User: Two arginines sit side by side on a helix of this target, a HigA-family antidote protein from bacteria, and the starting antibody offers acids to both. I'd like to learn what improves a binder here.
Target sequence: MIPEFAGTAESVSRDEGLYRPHPGDVFKRRCLSKSRLKQPEIAALMGISPKHLSRFINGHVSVQIELARKLESVTNISAAAWLNYQNAYDLYKTSSSKPAKQLIYG
Starting antibody, heavy chain then light chain: VH: QVKLVQSGAEVKKPGASVKVSCKASGYTFTEYFIAWVRQAPGQGLEWIGEIFPANGLANYAQKFQGRATMTADTSTSTVYMELSSLRSEDTAVYYCARLNLFILALDVWGQGTTVTVSS VL: DIQMTQSPSSLSASVGDRVTITCQASQDIDKFLNWYQQKPGKAPKLLIYYASTLLSGVPSRFSGSGSGTDYTFTISSLQPEDIATYYCQQDDELPLTFGGGTKVEIK

Reply: One caution first: every structure and binding effect described here comes from a prediction model, not a laboratory test. Numbering simply counts along each chain. The arginines are target Arg29 and Arg30. In the starting model, heavy-chain Glu50 and light-chain Asp91 form salt bridges with Arg30, while light-chain Asp30 and Asp92 do so with Arg29. Around them, heavy-chain Leu101 and Phe102 cover a patch including target Val26 and Tyr85, and light-chain Tyr49 and Tyr50 lie against target Tyr19. This is the first baseline.

User: Round one pairs light-chain Tyr50 to Glu with light-chain Thr53 to Ile. Is that likely to make the binder stickier toward the target?

Reply: No, likely far less sticky. Tyr50 packs against target Tyr19, and Thr53 against Leu18 and Tyr19. With both substitutions the model finds no dependable pose, so the new contacts can't be read. Perhaps glutamate suffers from lacking a ring to set against Tyr19, but the pair can't be separated. The baseline stays.

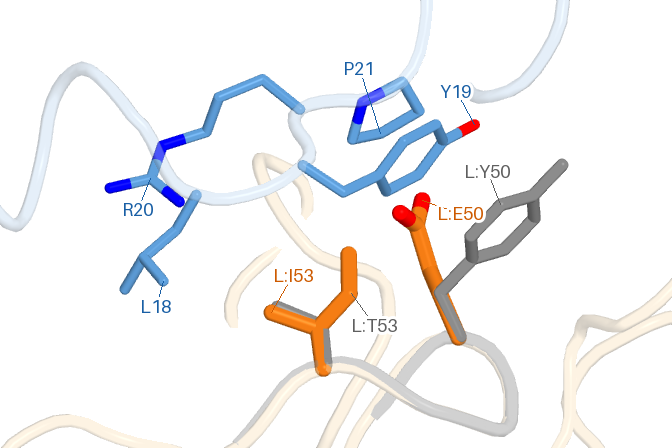
Light-chain Tyr50 to Glu and Thr53 to Ile near target Leu18, Tyr19, Arg20 and Pro21, laid onto the earlier pose, with old side chains gray, new ones orange and target residues blue. In every panel, a dashed line is a polar contact in that particular model; the text counts only contacts that most of the models share.

User: Suppose heavy-chain Leu99 to Asn and light-chain Tyr50 to Asp were introduced together. What would happen to binding?

Reply: It would probably weaken greatly. Leu99 rests on target Arg30 and Tyr50 on Tyr19, but the double variant has no trustworthy placement. One possible reason is that asparagine gives up leucine's bulk without bringing a charge to attract Arg30. Neither substitution is kept.

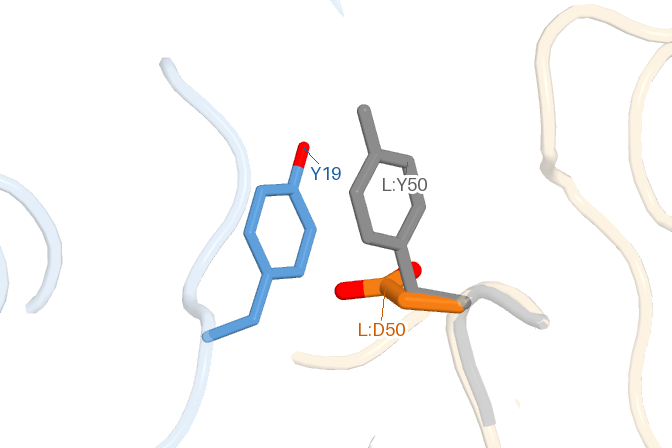
Light-chain Tyr50 to Asp beside target Tyr19, laid onto the earlier pose.

User: Statement: heavy-chain Asn55 to Ile, with light-chain Tyr50 to Asp again, would impair recognition of the target. True?

Reply: True, recognition would be impaired, by the model's estimate. The Asn55 side chain hydrogen-bonds to the backbone of target Asn76 and packs there too. Isoleucine's side chain can't form such a bond, which may contribute. The pose is again unreliable, and Tyr50 changed as well, so the blame stays shared. The baseline is unchanged.

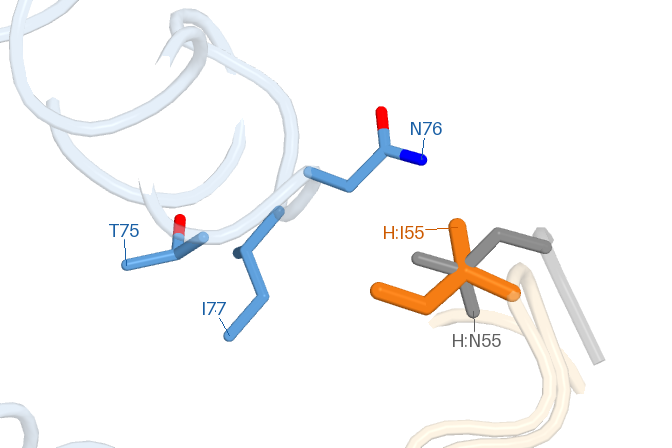
Heavy-chain Asn55 to Ile near target Thr75, Asn76 and Ile77.

User: Had the designers chosen light-chain Tyr50 to Leu with light-chain Leu96 to Gly, would the binder have held on more firmly?

Reply: No, less firmly, according to the prediction. This time the pose is readable: Leu50 still packs on target Tyr19, while Gly96 loses the slight touch Leu96 had on Arg30. Heavy-chain Glu50 gains packing on Arg30, without rescuing the result. Leucine is greasy but not aromatic, which might matter beside a tyrosine. Both substitutions are dropped.

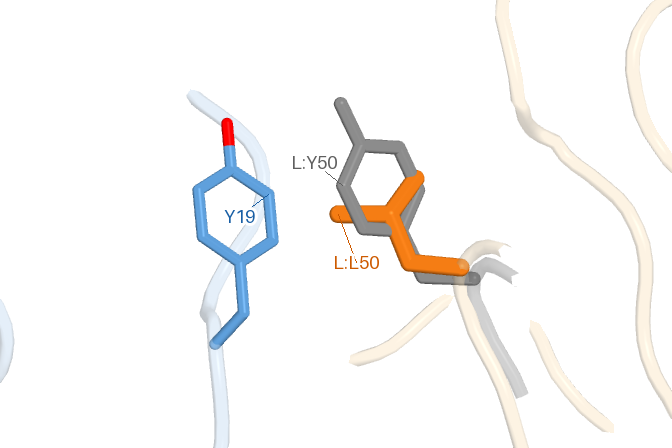
Light-chain Tyr50 to Leu beside target Tyr19.

User: Next, heavy-chain Asn55 to Thr and heavy-chain Ile103 to Trp. Likely stickier?

Reply: No, likely much less sticky. Asn55 holds target Asn76, and Ile103 packs on Arg20. The model can't place the variant with confidence. Tryptophan is far bulkier than isoleucine and may simply not fit, though threonine could be equally at fault. The baseline carries on as before.

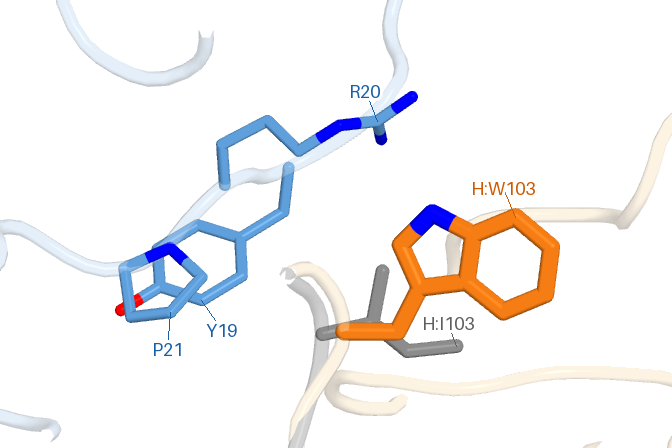
Heavy-chain Ile103 to Trp near target Tyr19, Arg20 and Pro21.

User: Suppose light-chain Tyr50 to Leu returns, now with light-chain Asp91 to Tyr. What happens to binding?

Reply: A large loss is expected. Asp91 forms a salt bridge with target Arg30, and tyrosine has no negative charge to replace it, a plausible cause. No firm pose emerges, and Tyr50's packing on Tyr19 is disturbed in the same round, so this remains an inference. Neither change is adopted.

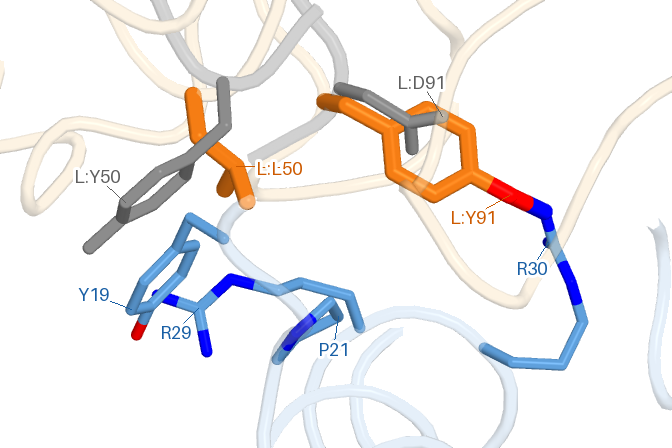
Light-chain Asp91 to Tyr and Tyr50 to Leu near target Tyr19, Pro21, Arg29 and Arg30.

User: Statement: light-chain Phe32 to Gln plus light-chain Thr53 to Ile would impair recognition. True?

Reply: True, recognition is predicted to suffer. Phe32 packs on target Asp25 and Arg29. Gln32 keeps Arg29 and gains a hydrogen bond to Tyr19, but loses Asp25. Ile53 retains Thr53's contacts with Leu18 and Tyr19. The likelier weak point is therefore Gln32, which lacks an aromatic ring, though the round doesn't prove it. The baseline stands.

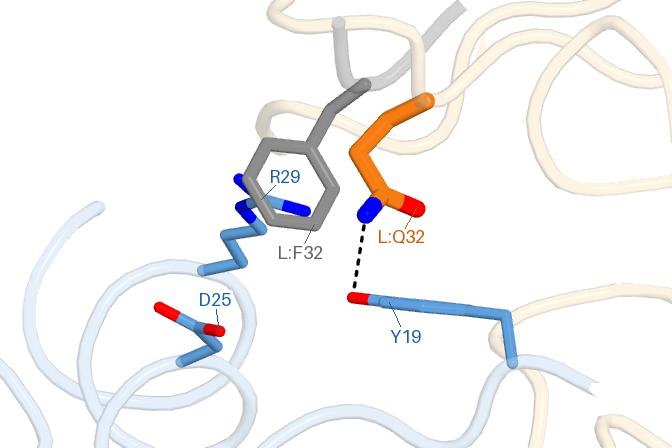
Light-chain Phe32 to Gln near target Tyr19, Asp25 and Arg29.

User: Had heavy-chain Asn55 to Gly and heavy-chain Phe102 to Pro been chosen, would the grip be firmer?

Reply: No, the modelled grip is less firm. Gly55 hydrogen-bonds to target Asn76 through its own backbone, but the packing there goes. Pro102 touches only Tyr85, where Phe102 also covered Asn84 and Ala88. Proline's smaller, non-aromatic side chain may explain part of the loss. Heavy-chain Phe33 picks up Ile77, yet the pair is discarded.

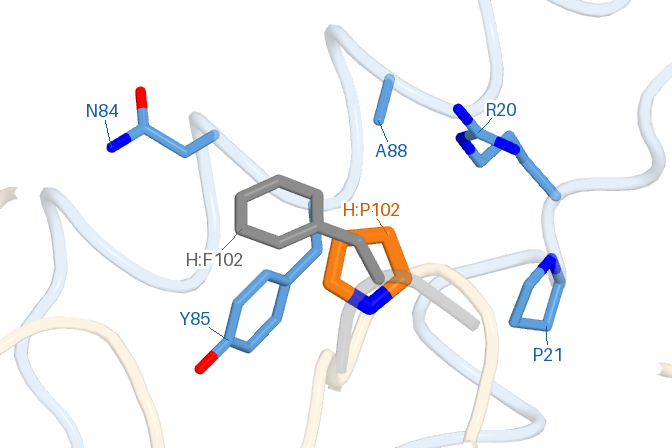
Heavy-chain Phe102 to Pro near target Arg20, Pro21, Asn84, Tyr85 and Ala88.

User: What about light-chain Tyr49 to His with light-chain Leu94 to Arg? Likely stickier?

Reply: No, likely far less sticky. Tyr49 packs on target Tyr19, hydrogen-bonds to its backbone and also bonds to Arg20; Leu94 packs on Lys34. The variant has no convincing pose. Arg94 would put positive charge near the positive Lys34, so repulsion is a reasonable suspect, alongside the loss of Tyr49. The baseline is retained.

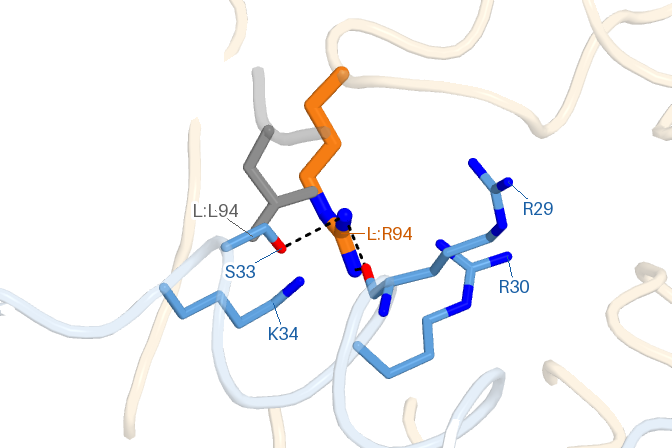
Light-chain Leu94 to Arg near target Arg29, Arg30, Ser33 and Lys34.

User: Suppose heavy-chain Leu99 to Arg and light-chain Phe32 to Asp were introduced. What then?

Reply: Binding would probably weaken greatly. Leu99 sits on target Arg30, so an arginine there sets like charge against like. Phe32's packing on Asp25 and Arg29 is also put at risk. With no reliable pose, repulsion is only an inference, and the two effects can't be divided. Both substitutions are left out.

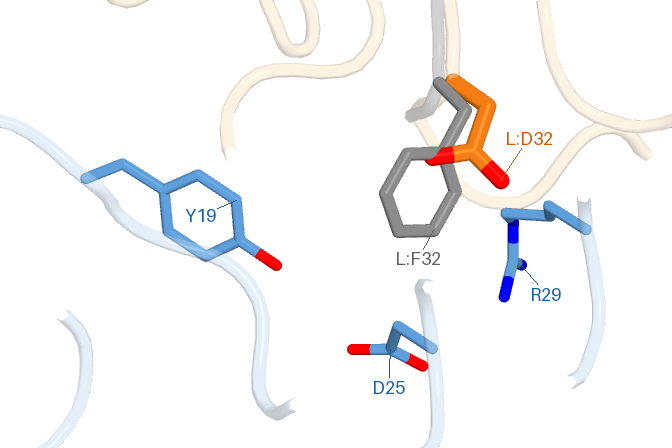
Light-chain Phe32 to Asp near target Tyr19, Asp25 and Arg29, laid onto the earlier pose.

User: Statement: light-chain Phe32 to Trp with light-chain Tyr50 to His would impair recognition. True?

Reply: Not true; recognition is predicted to improve. Trp32 packs on target Tyr19 and Pro21 as well as Phe32's old partners, Asp25 and Arg29. His50 still packs on Tyr19. Tryptophan's larger aromatic surface probably helps, even though light-chain Asp30 loses its salt bridge with Arg29. Histidine's share is unknown. Both substitutions enter the new baseline.

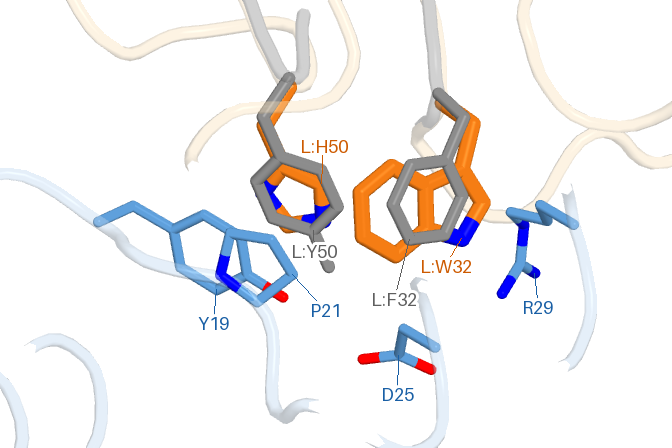
Light-chain Phe32 to Trp and Tyr50 to His near target Tyr19, Pro21, Asp25 and Arg29.

User: On that baseline, had heavy-chain Asn55 to Asp and heavy-chain Leu101 to Arg been chosen, would it hold more firmly?

Reply: No, far less firmly, the model suggests. Asn55 now only grazes target Thr75 and Asn76, but Leu101 packs on Val26 and Tyr85. Arginine would bring charge to a spot where leucine meets greasy Val26, a likely problem. The pose is too uncertain to confirm that or to clear Asp55. The baseline keeps Asn55 and Leu101.

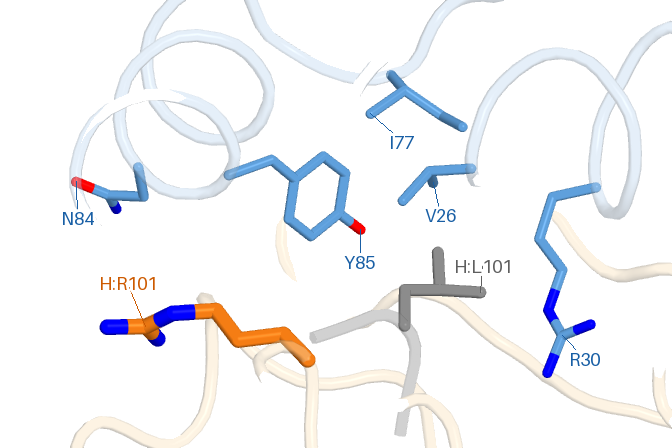
Heavy-chain Leu101 to Arg near target Val26, Arg30, Ile77, Asn84 and Tyr85.

User: Now heavy-chain Phe52 to His and heavy-chain Ile103 to Met. Likely stickier?

Reply: Yes, likely stickier. His52 still packs on target Ile77, while Met103 merely brushes Arg20 and Pro21, where Ile103 packed on Arg20. The whole pose shifts, and these contacts don't account for the gain. Both substitutions join the baseline, with neither singled out.

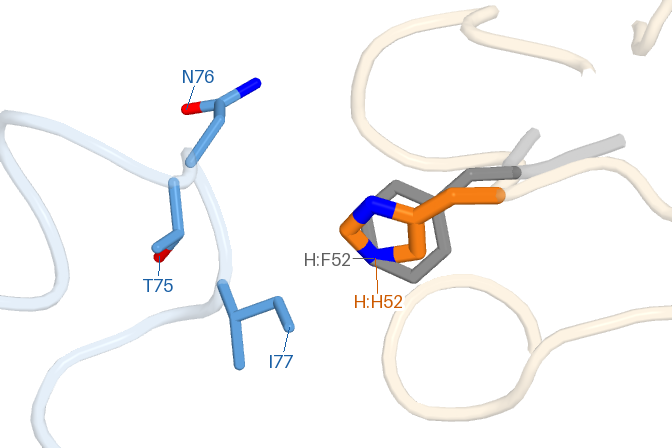
Heavy-chain Phe52 to His near target Thr75, Asn76 and Ile77.

User: Suppose heavy-chain Asn59 to Ser and heavy-chain Leu99 to Asp are added. What happens to binding?

Reply: It would likely improve. Ser59 keeps Asn59's packing on target Lys34. Asp99 still packs on Arg30 and adds a salt bridge, its negative charge suiting the arginine, which is the most natural explanation. But the pose shifts too: heavy-chain Phe33 gains Ile77, Leu101 gains Arg30 and Leu104 gains Val26. Both substitutions are carried forward.

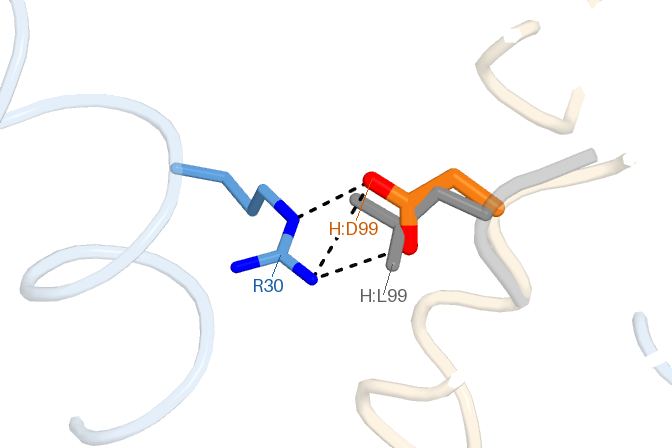
Heavy-chain Leu99 to Asp beside target Arg30.

User: Statement: heavy-chain Ser59 to Phe with heavy-chain Phe102 to Tyr would impair recognition. True?

Reply: Not true; the model expects recognition to improve. Phe59 still packs on target Lys34, perhaps helped by its larger surface. Tyr102 keeps Asn84, Tyr85 and Ala88 but loses Phe5. Heavy-chain His52 trades its packing on Ile77 for a hydrogen bond to Lys34. Which substitution matters more is unresolved; both are kept.

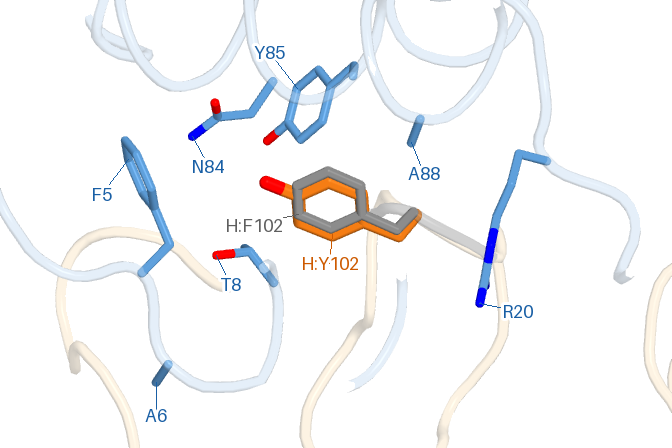
Heavy-chain Phe102 to Tyr near target Phe5, Ala6, Thr8, Arg20, Asn84, Tyr85 and Ala88.

User: So which design finishes best, and what does it contain?

Reply: The last baseline does, with binding predicted to be far stronger than the start's. It carries light-chain Trp32 and His50, and heavy-chain His52, Phe59, Asp99, Tyr102 and Met103.
Final design, heavy chain then light chain: VH: QVKLVQSGAEVKKPGASVKVSCKASGYTFTEYFIAWVRQAPGQGLEWIGEIHPANGLAFYAQKFQGRATMTADTSTSTVYMELSSLRSEDTAVYYCARDNLYMLALDVWGQGTTVTVSS VL: DIQMTQSPSSLSASVGDRVTITCQASQDIDKWLNWYQQKPGKAPKLLIYHASTLLSGVPSRFSGSGSGTDYTFTISSLQPEDIATYYCQQDDELPLTFGGGTKVEIK

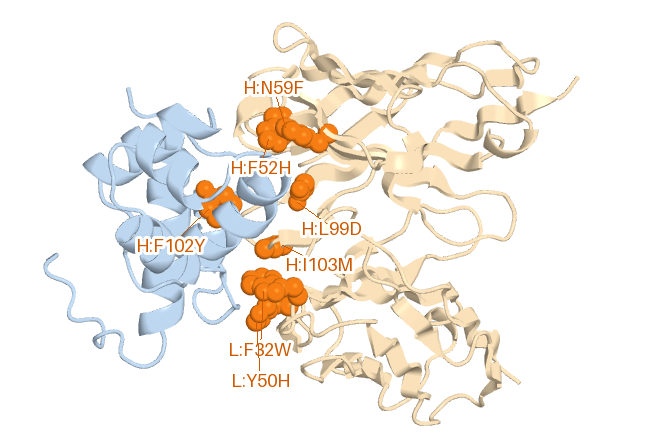
The whole final complex, target pale blue and binder pale orange, with side chains that differ from the start shown as orange spheres.

User: What, then, does this target want from a binder?

Reply: The predictions favor acids facing the positive helix. In the final model, heavy-chain Asp99 and light-chain Asp91 pair with target Arg30, light-chain Asp92 with Arg29, and heavy-chain Glu50 with Lys34. Arginine at heavy-chain 99 or light-chain 94 appeared only in heavily losing pairs, so added positive charge there looks unwise.

They also favor aromatic side chains around target Tyr19: a large one at light-chain 32, where Trp did well and Gln and Asp did not, and a ring at light-chain 50, where His did well and Glu, Asp and Leu did not. Light-chain Tyr49 is best left alone, on the evidence of one paired round.

On the heavy chain, keep Leu101 greasy against Val26 and Tyr85, and keep an aromatic at 102, where Phe and Tyr served and Pro did not. Position 59 tolerates Asn, Ser or Phe against Lys34. Position 103 accepted Met, while Trp fell in a losing pair. Asn55 is worth keeping, since Ile, Thr, Gly and Asp all came in losing rounds. Every round changed two residues, though, so each of these lessons is a lead to test singly, not a settled rule.